The target is the sulfurtransferase TusA from Hyphomicrobiales: MTDETALDLDLSGLKCPLPVLRTAKALRGLPEGARLRVSCTDPMAAIDIPNLVRETGDRLDATERDGPLLRFTIRRGGAGPDPAG

The starting antibody Fv, with heavy (HC) and light (LC) chains each numbered sequentially: VH: QVQLVQSGGEVKKPGASVKVSCKASGYISEDDLISWVRQAPGQGLEWMGWITPYVDFRKYAQKVQGRVSMTIDTHTSTANMELRSLRSDDTAVYYCAKGDVWDYFDEDEDSEEVWGQGTTVTVSS VL: DVVMTQSPLSLPVTLGQPASISCRSSQSLLDSDTNNLLSWFQQRPGQSPRRLIYKASNRDSGVPDRFSGSGSGTDFTLKISRVEAEDVGVYYCMQELHLPYTFGGGTKVEIK

Modelled complex:
Amino acid sequence: MTDETALDLDLSGLKCPLPVLRTAKALRGLPEGARLRVSCTDPMAAIDIPNLVRETGDRLDATERDGPLLRFTIRRGGAGPDPAG
Amino acid sequence: QVQLVQSGGEVKKPGASVKVSCKASGYISEDDLISWVRQAPGQGLEWMGWITPYVDFRKYAQKVQGRVSMTIDTHTSTANMELRSLRSDDTAVYYCAKGDVWDYFDEDEDSEEVWGQGTTVTVSS
Amino acid sequence: DVVMTQSPLSLPVTLGQPASISCRSSQSLLDSDTNNLLSWFQQRPGQSPRRLIYKASNRDSGVPDRFSGSGSGTDFTLKISRVEAEDVGVYYCMQELHLPYTFGGGTKVEIK
């Protein structure tokens, strides 16, 4: 468990492109190893957030669904000692 | 103030492609949003899509999805829109517009949007 | 697609008099941050469009204060407090909440 920095970002009710833009802004402000958990209700986020994480080189640790709610757990610092794929 | 200068008008045949360029006199920064809008002769405005270099993110109108590509070269401060498989109903004036991505979607202070002069594309059968 | 309906389609006005243009959306334009994502554009004869108002009521930089926008949800209004000769042109509303973004059909303002 990394306890260095963790941030919860509630983007429920926001529509494209805000979930992507705000997630990217939050990731840019986090140190390597930090965790970001993003909550979204826009169906486009199911495609757009994983694509964003791939492009930033960060790591998508989990995707959860609860009805219309999507939650993404992202690890900052994909270029660290354990790079994503 | 930043100005957008678009490429010259073009006459094309059905089935061809067209590439319209849009050059900013200043920088196109990572936080800019470039939108493309067209206007058929005597008609209103139709949104085609937008692109931002911020996280390389773009969205296209469904009507042109699959036929359109929008790119930004931040080194040359030039946005490009390519429309393929042209049809006569693609005859229009094509405009680019530039604004701050955060002004559109998140936060604003004093917002400003700049438009290019338009590029006439004529598709003749 | 969200349908944007403008009225009137043609608006002859007298110089110095007020003008009012209506825009109705088939779906609410209010986002969860309570912003109304509705813009107003002016297109003078032979010119490119110019944004006047964003988020329903905010004037773009350099837009004269005789232009004002109001409304929420599905009903929006653009007002010109005193029409000047340079205000001749076509005015469009546009919604920016639901992809694909859509414009109204336009309102032609002309001096009678």
């Amino acid at each position: 468990m990394t306890d260095e920095t963790a941030l919860d970002l509630d983007l429920s009710g926001l529509k494209c492109p805000l979930p992507v833009l705000r997630t990217a802004k939050a990731l840019r402000g986090l140190p390597e190893g930090a965790r970001l958990r993003v909550s979204c209700t826009d169906p486009m986020a199911a495609i757009d957030i994983p694509n964003l994480v791939r492009e930033t080189g960060d790591r998508l640790d989990a995707t959860e669904r609860d009805g219309p709610l999507l939650r993404f757990t992202i690890r900052r610092g994909g270029a660290g000692p354990d790079p994503a794929g | 103030q930043v100005q957008l200068v678009q490429s010259g008008g073009e006459v094309k045949k059905p089935g061809a492609s067209v590439k319209v360029s849009c050059k900013a006199s200043g920088y196109i920064s990572e936080d800019d949003l470039i939108s493309w809008v067209r206007q058929a002769p005597g008609q209103g405005l139709e949104w085609m899509g937008w692109i931002t270099p911020y996280v390389d993110f773009r969205k296209y109108a469904q009507k042109v999805q699959g036929r359109v590509s929008m790119t930004i070269d931040t080194h040359t401060s030039t946005a490009n829109m390519e429309l393929r498989s042209l049809r006569s109903d693609d005859t229009a004036v094509y405009y680019c517009a530039k604004g701050d991505v955060w002004d559109y979607f998140d936060e604003d202070e004093d917002s400003e949007e700049v438009w290019g002069q338009g590029t006439t594309v004529t598709v003749s059968s | 697609d969200v349908v944007m309906t403008q009225s009137p389609l043609s608006l002859p006005v007298t110089l110095g008099q007020p003008a009012s243009i209506s825009c109705r959306s088939s779906q609410s334009l209010l986002d969860s941050d309570t912003n109304n994502l509705l813009s107003w554009f002016q297109q003078r004869p032979g010119q490119s469009p110019r944004r006047l108002i964003y988020k329903a009521s905010n004037r773009d930089s350099g837009v004269p204060d005789r232009f004002s926008g109001s409304g929420s949800g599905t009903d929006f209004t653009l007002k010109i407090s005193r029409v000047e000769a340079e205000d001749v042109g076509v005015y469009y509303c546009m919604q920016e909440l639901h992809l694909p973004y859509t414009f109204g059909g336009g309102t032609k303002v002309e001096i009678k």

All structures and outcomes here are computed predictions, plausible but unconfirmed by measurement.

## Candidate 1

What do HC E30D, HC D106N and LC D33F do to predicted affinity?

They lower it sharply, and the starting design remains the parent, the best so far. There, HC D106 and LC D33 both form salt bridges with target R22, while HC E30 only grazes target R28. The candidate cannot be placed reliably, possibly because it removes both charged partners of target R22 at once.

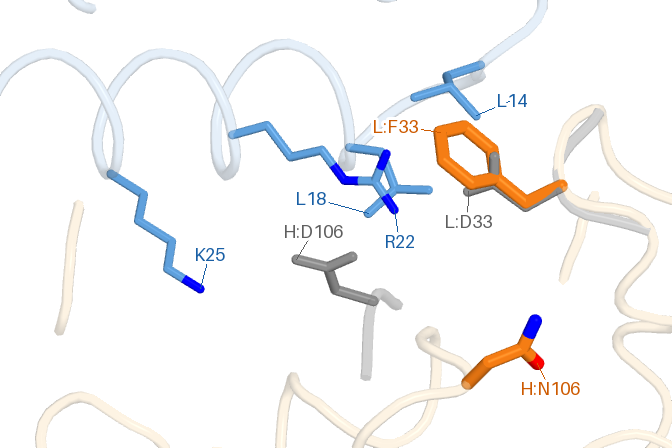
LC D33F and HC D106N near target L18 and R22, with old side chains gray, new ones orange and target residues blue. Throughout, dashed lines are the polar contacts of just the one model drawn; the discussion ignores those that don't recur across predictions.

## Candidate 2

True or false: HC D56N, F57R and K59Y weaken predicted binding?

True, it weakens, and the parent stays. HC N56 removes a negative charge near target E55, and HC R57 pairs with that glutamate. However, the HC F57 contacts with target C16, P17, V20 and D48 are lost, and HC Y59 offers target D48 a hydrogen bond in place of a salt bridge. These losses probably outweigh the gains.

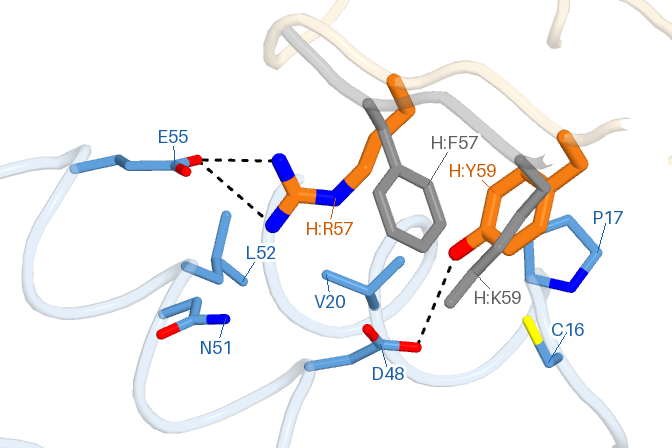
HC F57R and K59Y beside target C16, P17, D48 and E55.

## Candidate 3

If HC V101P and F105V were made, would modelled binding suffer?

Yes, badly, so neither is kept. In the parent, HC V101 rests on target L21, and HC F105 covers target P17 and L18. No dependable binding arrangement emerges. Proline may distort CDR-H3, and valine may be too short to reach this hydrophobic patch.

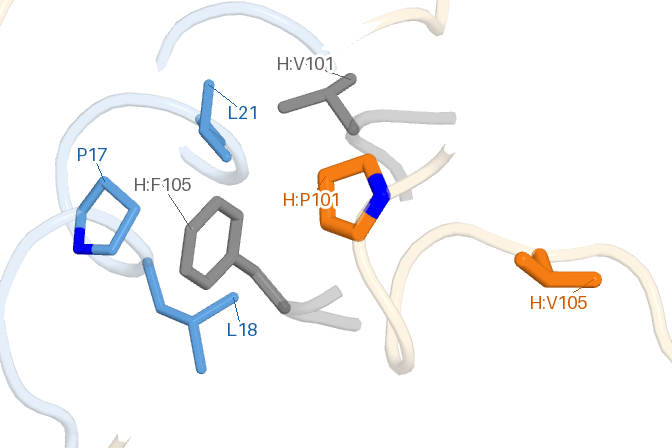
HC F105V and V101P near target P17, L18 and L21.

## Candidate 4

How do HC W102F, LC L97E and LC L99K affect expected affinity?

They reduce it greatly, and the parent stands. HC W102 lies against target L21 and K25, LC L97 against target K15, and LC L99 against target C16 and M44. The new contacts are uncertain, but a smaller ring and a charge beside nonpolar, sulfur-containing side chains are plausible costs.

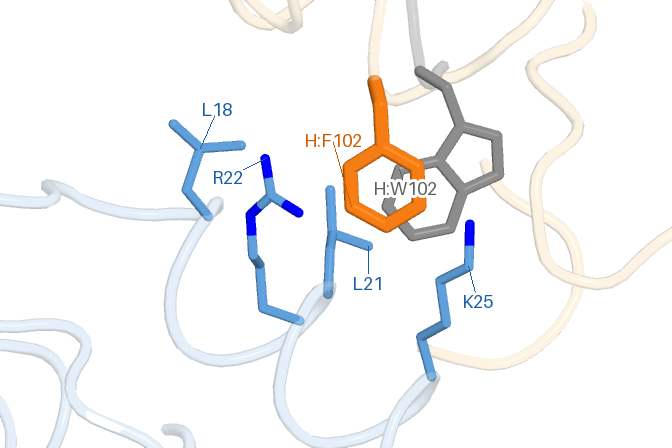
HC W102F among target L18, L21, R22 and K25.

## Candidate 5

True or false: HC Y54L, F57K and D106Q with LC D33L give a weaker predicted binder?

True, a far weaker one, which is dropped. The substitutions remove the HC Y54 hydrogen bonds to target R28 and the K25 backbone, the ring over target P17 and V20, and both salt bridges to target R22. The complex is too uncertain to show what replaces them.

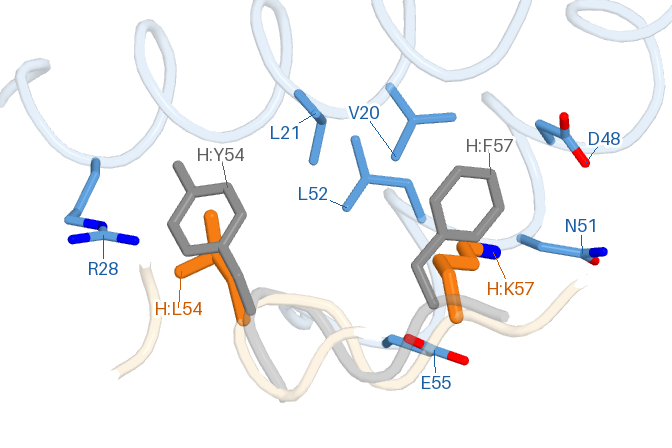
HC Y54L and F57K near target V20, R28, D48 and E55.

## Candidate 6

Would computed binding suffer with HC Y54L, HC E107L and LC L99F?

Yes, severely, so the parent is unchanged. Leucine lacks the ring that HC Y54 lays against target A24 and R28, and phenylalanine may crowd target C16 and M44. HC E107 only brushes target K25. With no trustworthy placement, the cause stays open.

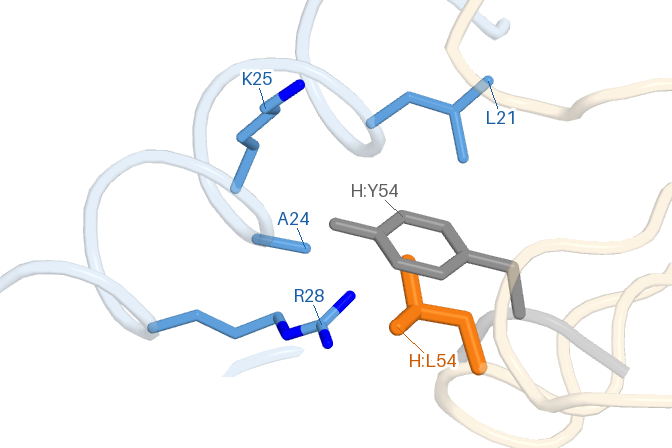
HC Y54L beside target L21, A24, K25 and R28.

## Candidate 7

What do HC Y54F and F105I with LC D33Y and L97Y do to predicted affinity?

They raise it, and this candidate becomes the parent. HC F54 gives up the tyrosine's hydrogen bonds and meets target V20 and L21. HC I105 lies along target L21, R22 and K25, while HC Y104 takes over target P17 and L18. LC Y33 trades a salt bridge for packing against target L11, L14 and R22. LC Y97 keeps target K15, reaches L18 and hydrogen-bonds to the G13 backbone. Broader nonpolar coverage may explain the gain, though no substitution can be credited alone.

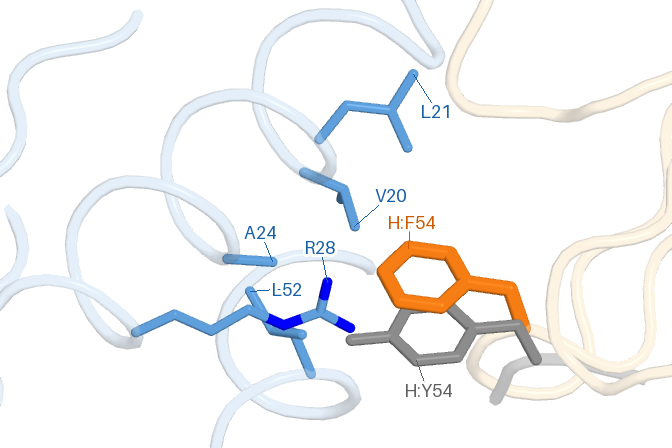
HC Y54F with target V20, L21, A24, R28 and L52.

## Candidate 8

True or false: LC D31R and Y97E weaken modelled binding?

True, by a wide margin, and both are discarded. LC R31 keeps contact with target L18 but loses L14, and puts a positive charge near target R22, which probably repels it. LC E97 retains none of the tyrosine's contacts with target G13, K15 and L18.

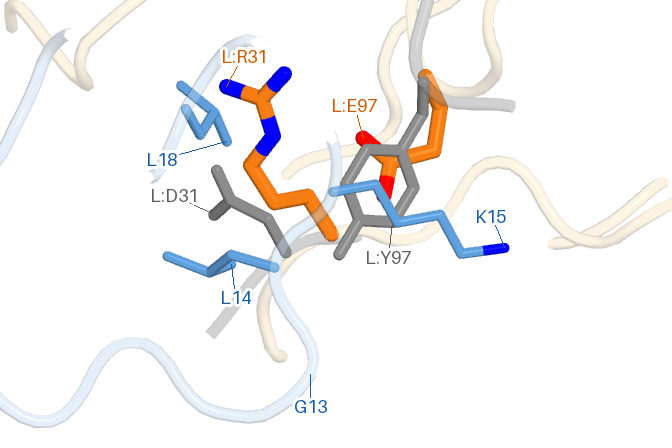
LC D31R and Y97E near target G13, L14, K15 and L18.

## Candidate 9

If HC V101I and W102S were made, would predicted binding suffer?

Yes, heavily, and the parent stays. HC I101 touches target L21 just as valine does, but HC S102 loses the tryptophan's hold on target L21 and R28. The missing ring is the likelier cause, since serine offers little surface to these long side chains.

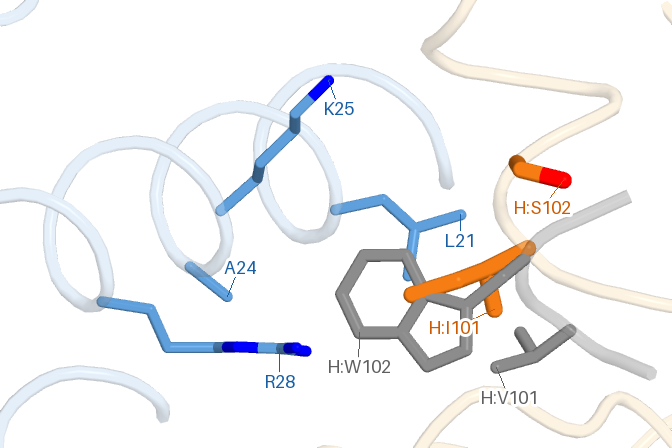
HC W102S and V101I facing target L21, A24, K25 and R28.

## Candidate 10

What happens to expected affinity with HC W102P and LC Y97T, L99A and Y101R?

It falls steeply, and none is kept. The rings meeting target L21 and R28 (HC W102) and target K15 and L18 (LC Y97) disappear, while LC L99 and Y101 have only glancing contact around target C16. Lost aromatic packing is a reasonable guess, as the candidate finds no clear position.

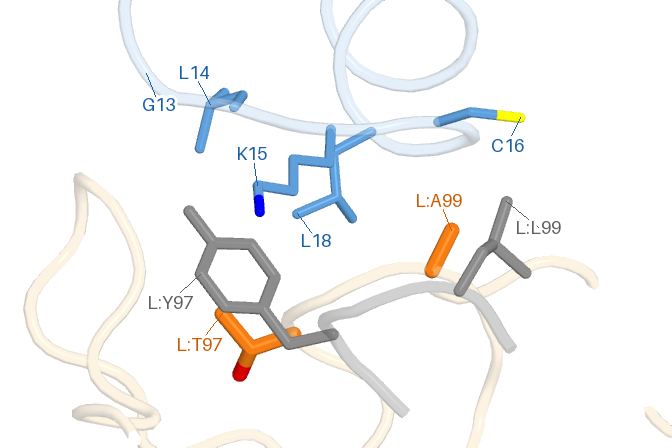
LC Y97T and L99A near target G13, K15, C16 and L18.

## Candidate 11

True or false: HC V55I, HC Y104L and LC L37W weaken predicted binding?

False, it strengthens, and all three enter the parent. HC I55 meets target L52 and E55, as valine does. HC L104 keeps target L21 but releases P17 and L18, while LC W37 reaches target L18 from a position that had no stable contact. The chains may now share this hydrophobic helix better, though the individual effects are not separated.

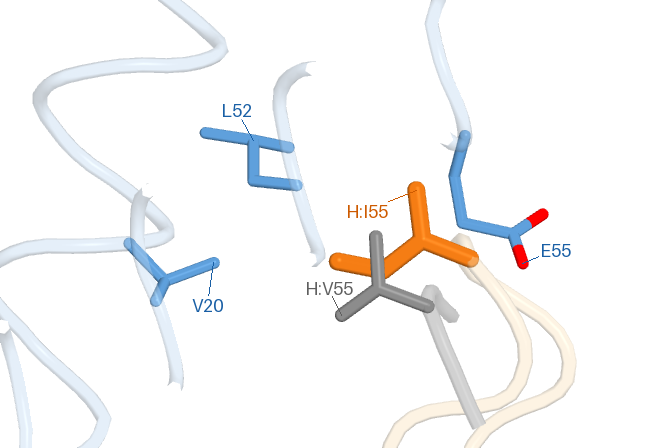
HC V55I beside target V20, L52 and E55.

## Candidate 12

Would modelled binding suffer if HC V101F and LC H98F were made?

No, it would hold about steady, so the parent is retained. HC F101 adds target P17 to the existing L21 contact, and LC F98 leans on target K15 like the histidine. HC F54 gains target L52 but loses L21, so the extra bulk may mostly redistribute packing.

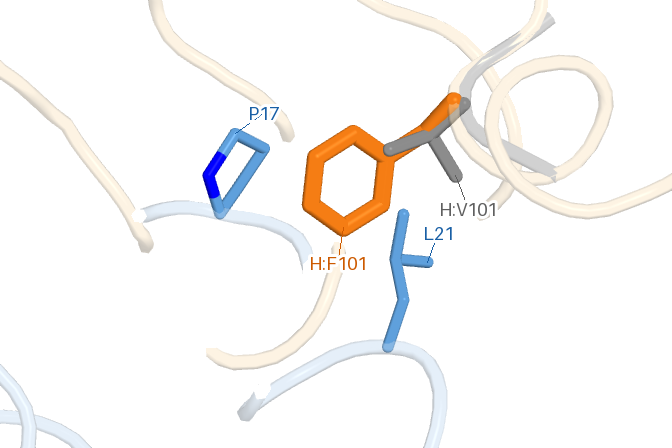
HC V101F with target P17 and L21.

## Candidate 13

What do HC F54L, HC I105F and LC Y97L do to computed affinity?

They lower it greatly and are set aside. HC L54 swaps target A24 for R28. HC F105 keeps target R22 but shifts from L21 and K25 toward L14 and L18. LC L97 still touches target K15 but loses the hydrogen bond to the G13 backbone. HC L104 also leaves target L21, suggesting a disturbed fit along the helix.

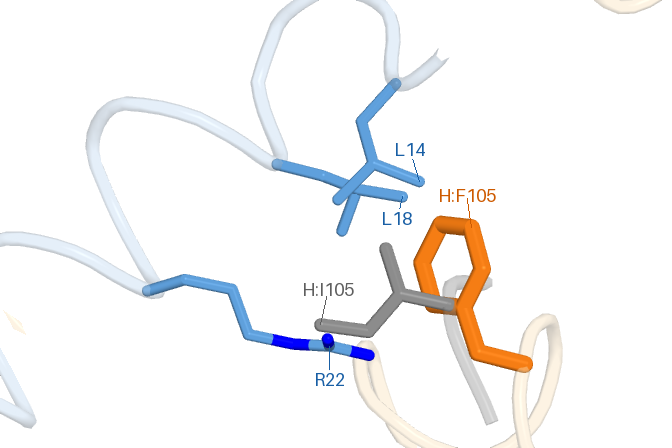
HC I105F near target L14, L18 and R22.

## Candidate 14

True or false: HC I105V and LC S32M give a weaker predicted binder?

True, a much weaker one, and the parent stands. The shorter HC V105 keeps target L21 and R22 but misses K25. LC M32 touches target L14, giving up serine's hydrogen bond to the target S12 backbone and its contact with G13. A new salt bridge between HC E107 and target K25 apparently cannot compensate.

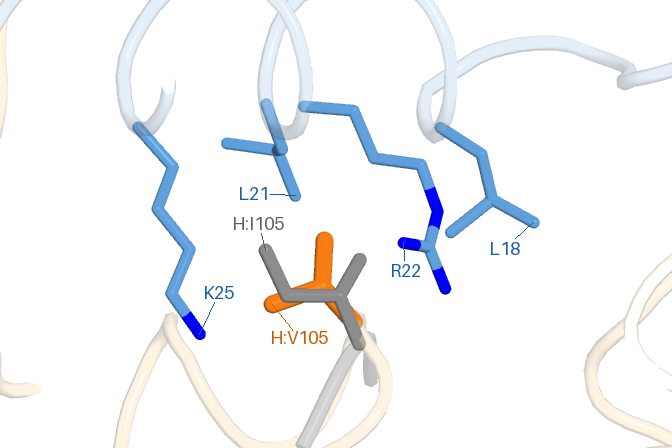
HC I105V among target L18, L21, R22 and K25.

## Candidate 15

If HC I55N and I105E were combined with LC Y33W and Y101F, would expected binding suffer?

Yes, drastically, and none carries forward. Polar side chains replace the isoleucines against target L52 and L21, and LC Y33, which hydrogen-bonds to the target D10 backbone, gives way to a larger ring. LC Y101 merely skims target C16 and P17. Lost hydrophobic contact may matter, but there is no reliable complex to check.

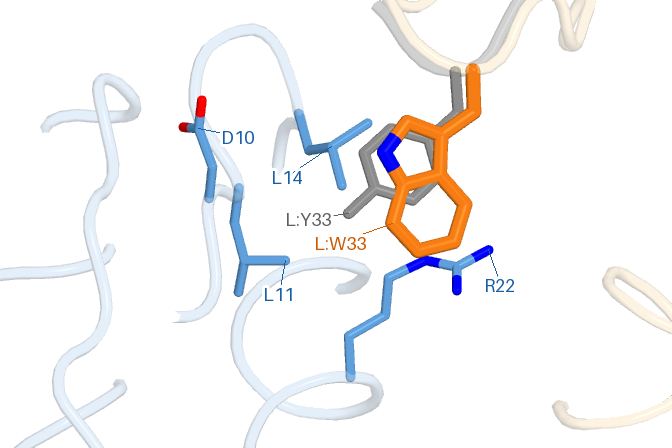
LC Y33W near target D10, L11, L14 and R22.

## Candidate 16

How do HC T52I and LC H98D change predicted affinity?

They raise it, making this the parent. LC D98 preserves the histidine's packing against target K15 and adds a salt bridge to it. HC I52 just reaches target P17, where threonine has no stable contact. The charge pair is the likelier benefit, although it is not tested alone, and the gain comes despite LC Y97 losing its hydrogen bond to target G13.

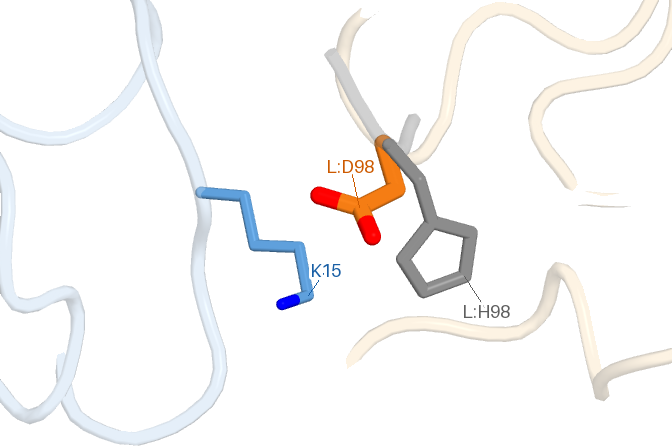
LC H98D beside target K15.

## Candidate 17

True or false: LC D31G, S32T and Y33R weaken modelled binding?

True, very markedly, and the parent stays. LC G31 loses target L14, and LC T32 loses the hydrogen bond to the target S12 backbone. LC R33 keeps the tyrosine's contacts with target D10 and L14 but not R22, perhaps because the two arginines repel.

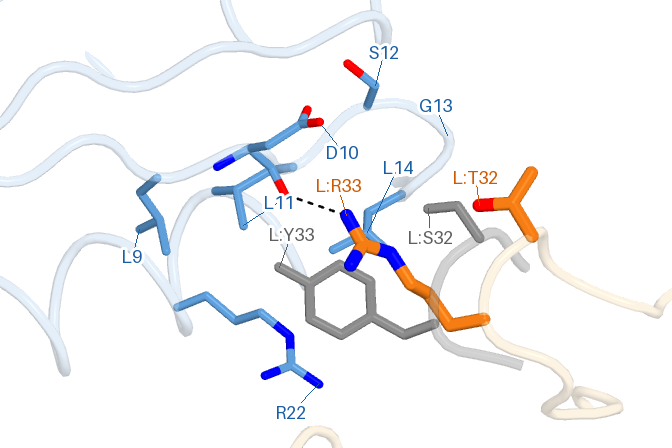
LC Y33R and S32T near target D10, S12, G13, L14 and R22.

## The resulting design

Candidate 16 is the best overall and is predicted to bind far better than the start. It carries HC T52I, Y54F, V55I, Y104L and F105I, with LC D33Y, L37W, L97Y and H98D.

Its sequence: VH: QVQLVQSGGEVKKPGASVKVSCKASGYISEDDLISWVRQAPGQGLEWMGWIIPFIDFRKYAQKVQGRVSMTIDTHTSTANMELRSLRSDDTAVYYCAKGDVWDLIDEDEDSEEVWGQGTTVTVSS VL: DVVMTQSPLSLPVTLGQPASISCRSSQSLLDSYTNNWLSWFQQRPGQSPRRLIYKASNRDSGVPDRFSGSGSGTDFTLKISRVEAEDVGVYYCMQEYDLPYTFGGGTKVEIK

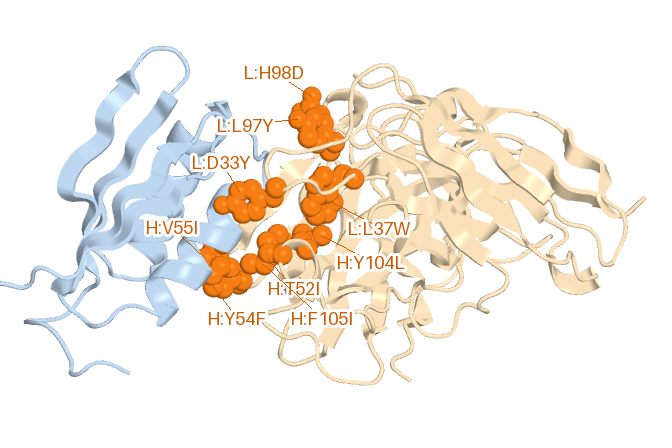
The whole final complex, with the target pale blue, the binder pale orange and side chains that differ from the start as orange spheres.

## What TusA wants from a binder

The predictions favor hydrophobic cover along the target helix from L18 to R28: large rings at HC 54, HC 102 and LC 37, and aliphatic side chains at HC 101, 104 and 105, with phenylalanine also tolerated at HC 101. Nearby, they favor HC W50 and F57 over target C16 and P17, HC I55 against target L52, and LC L99 against target M44.

Around this core, the favored design pairs HC K59 with target D48, HC D106 with target K25, and LC D98 with target K15. A small serine at LC 32 and a tyrosine at LC 33 hydrogen-bond to the target backbone, while LC Y97 lies against target K15.

The predictions argue against shrinking HC W102 or LC Y97, leucine at HC 54, valine at HC 105, charged replacements in the hydrophobic patches, and positive charge near target R22. Every candidate combines substitutions, so these preferences for single positions remain inferences.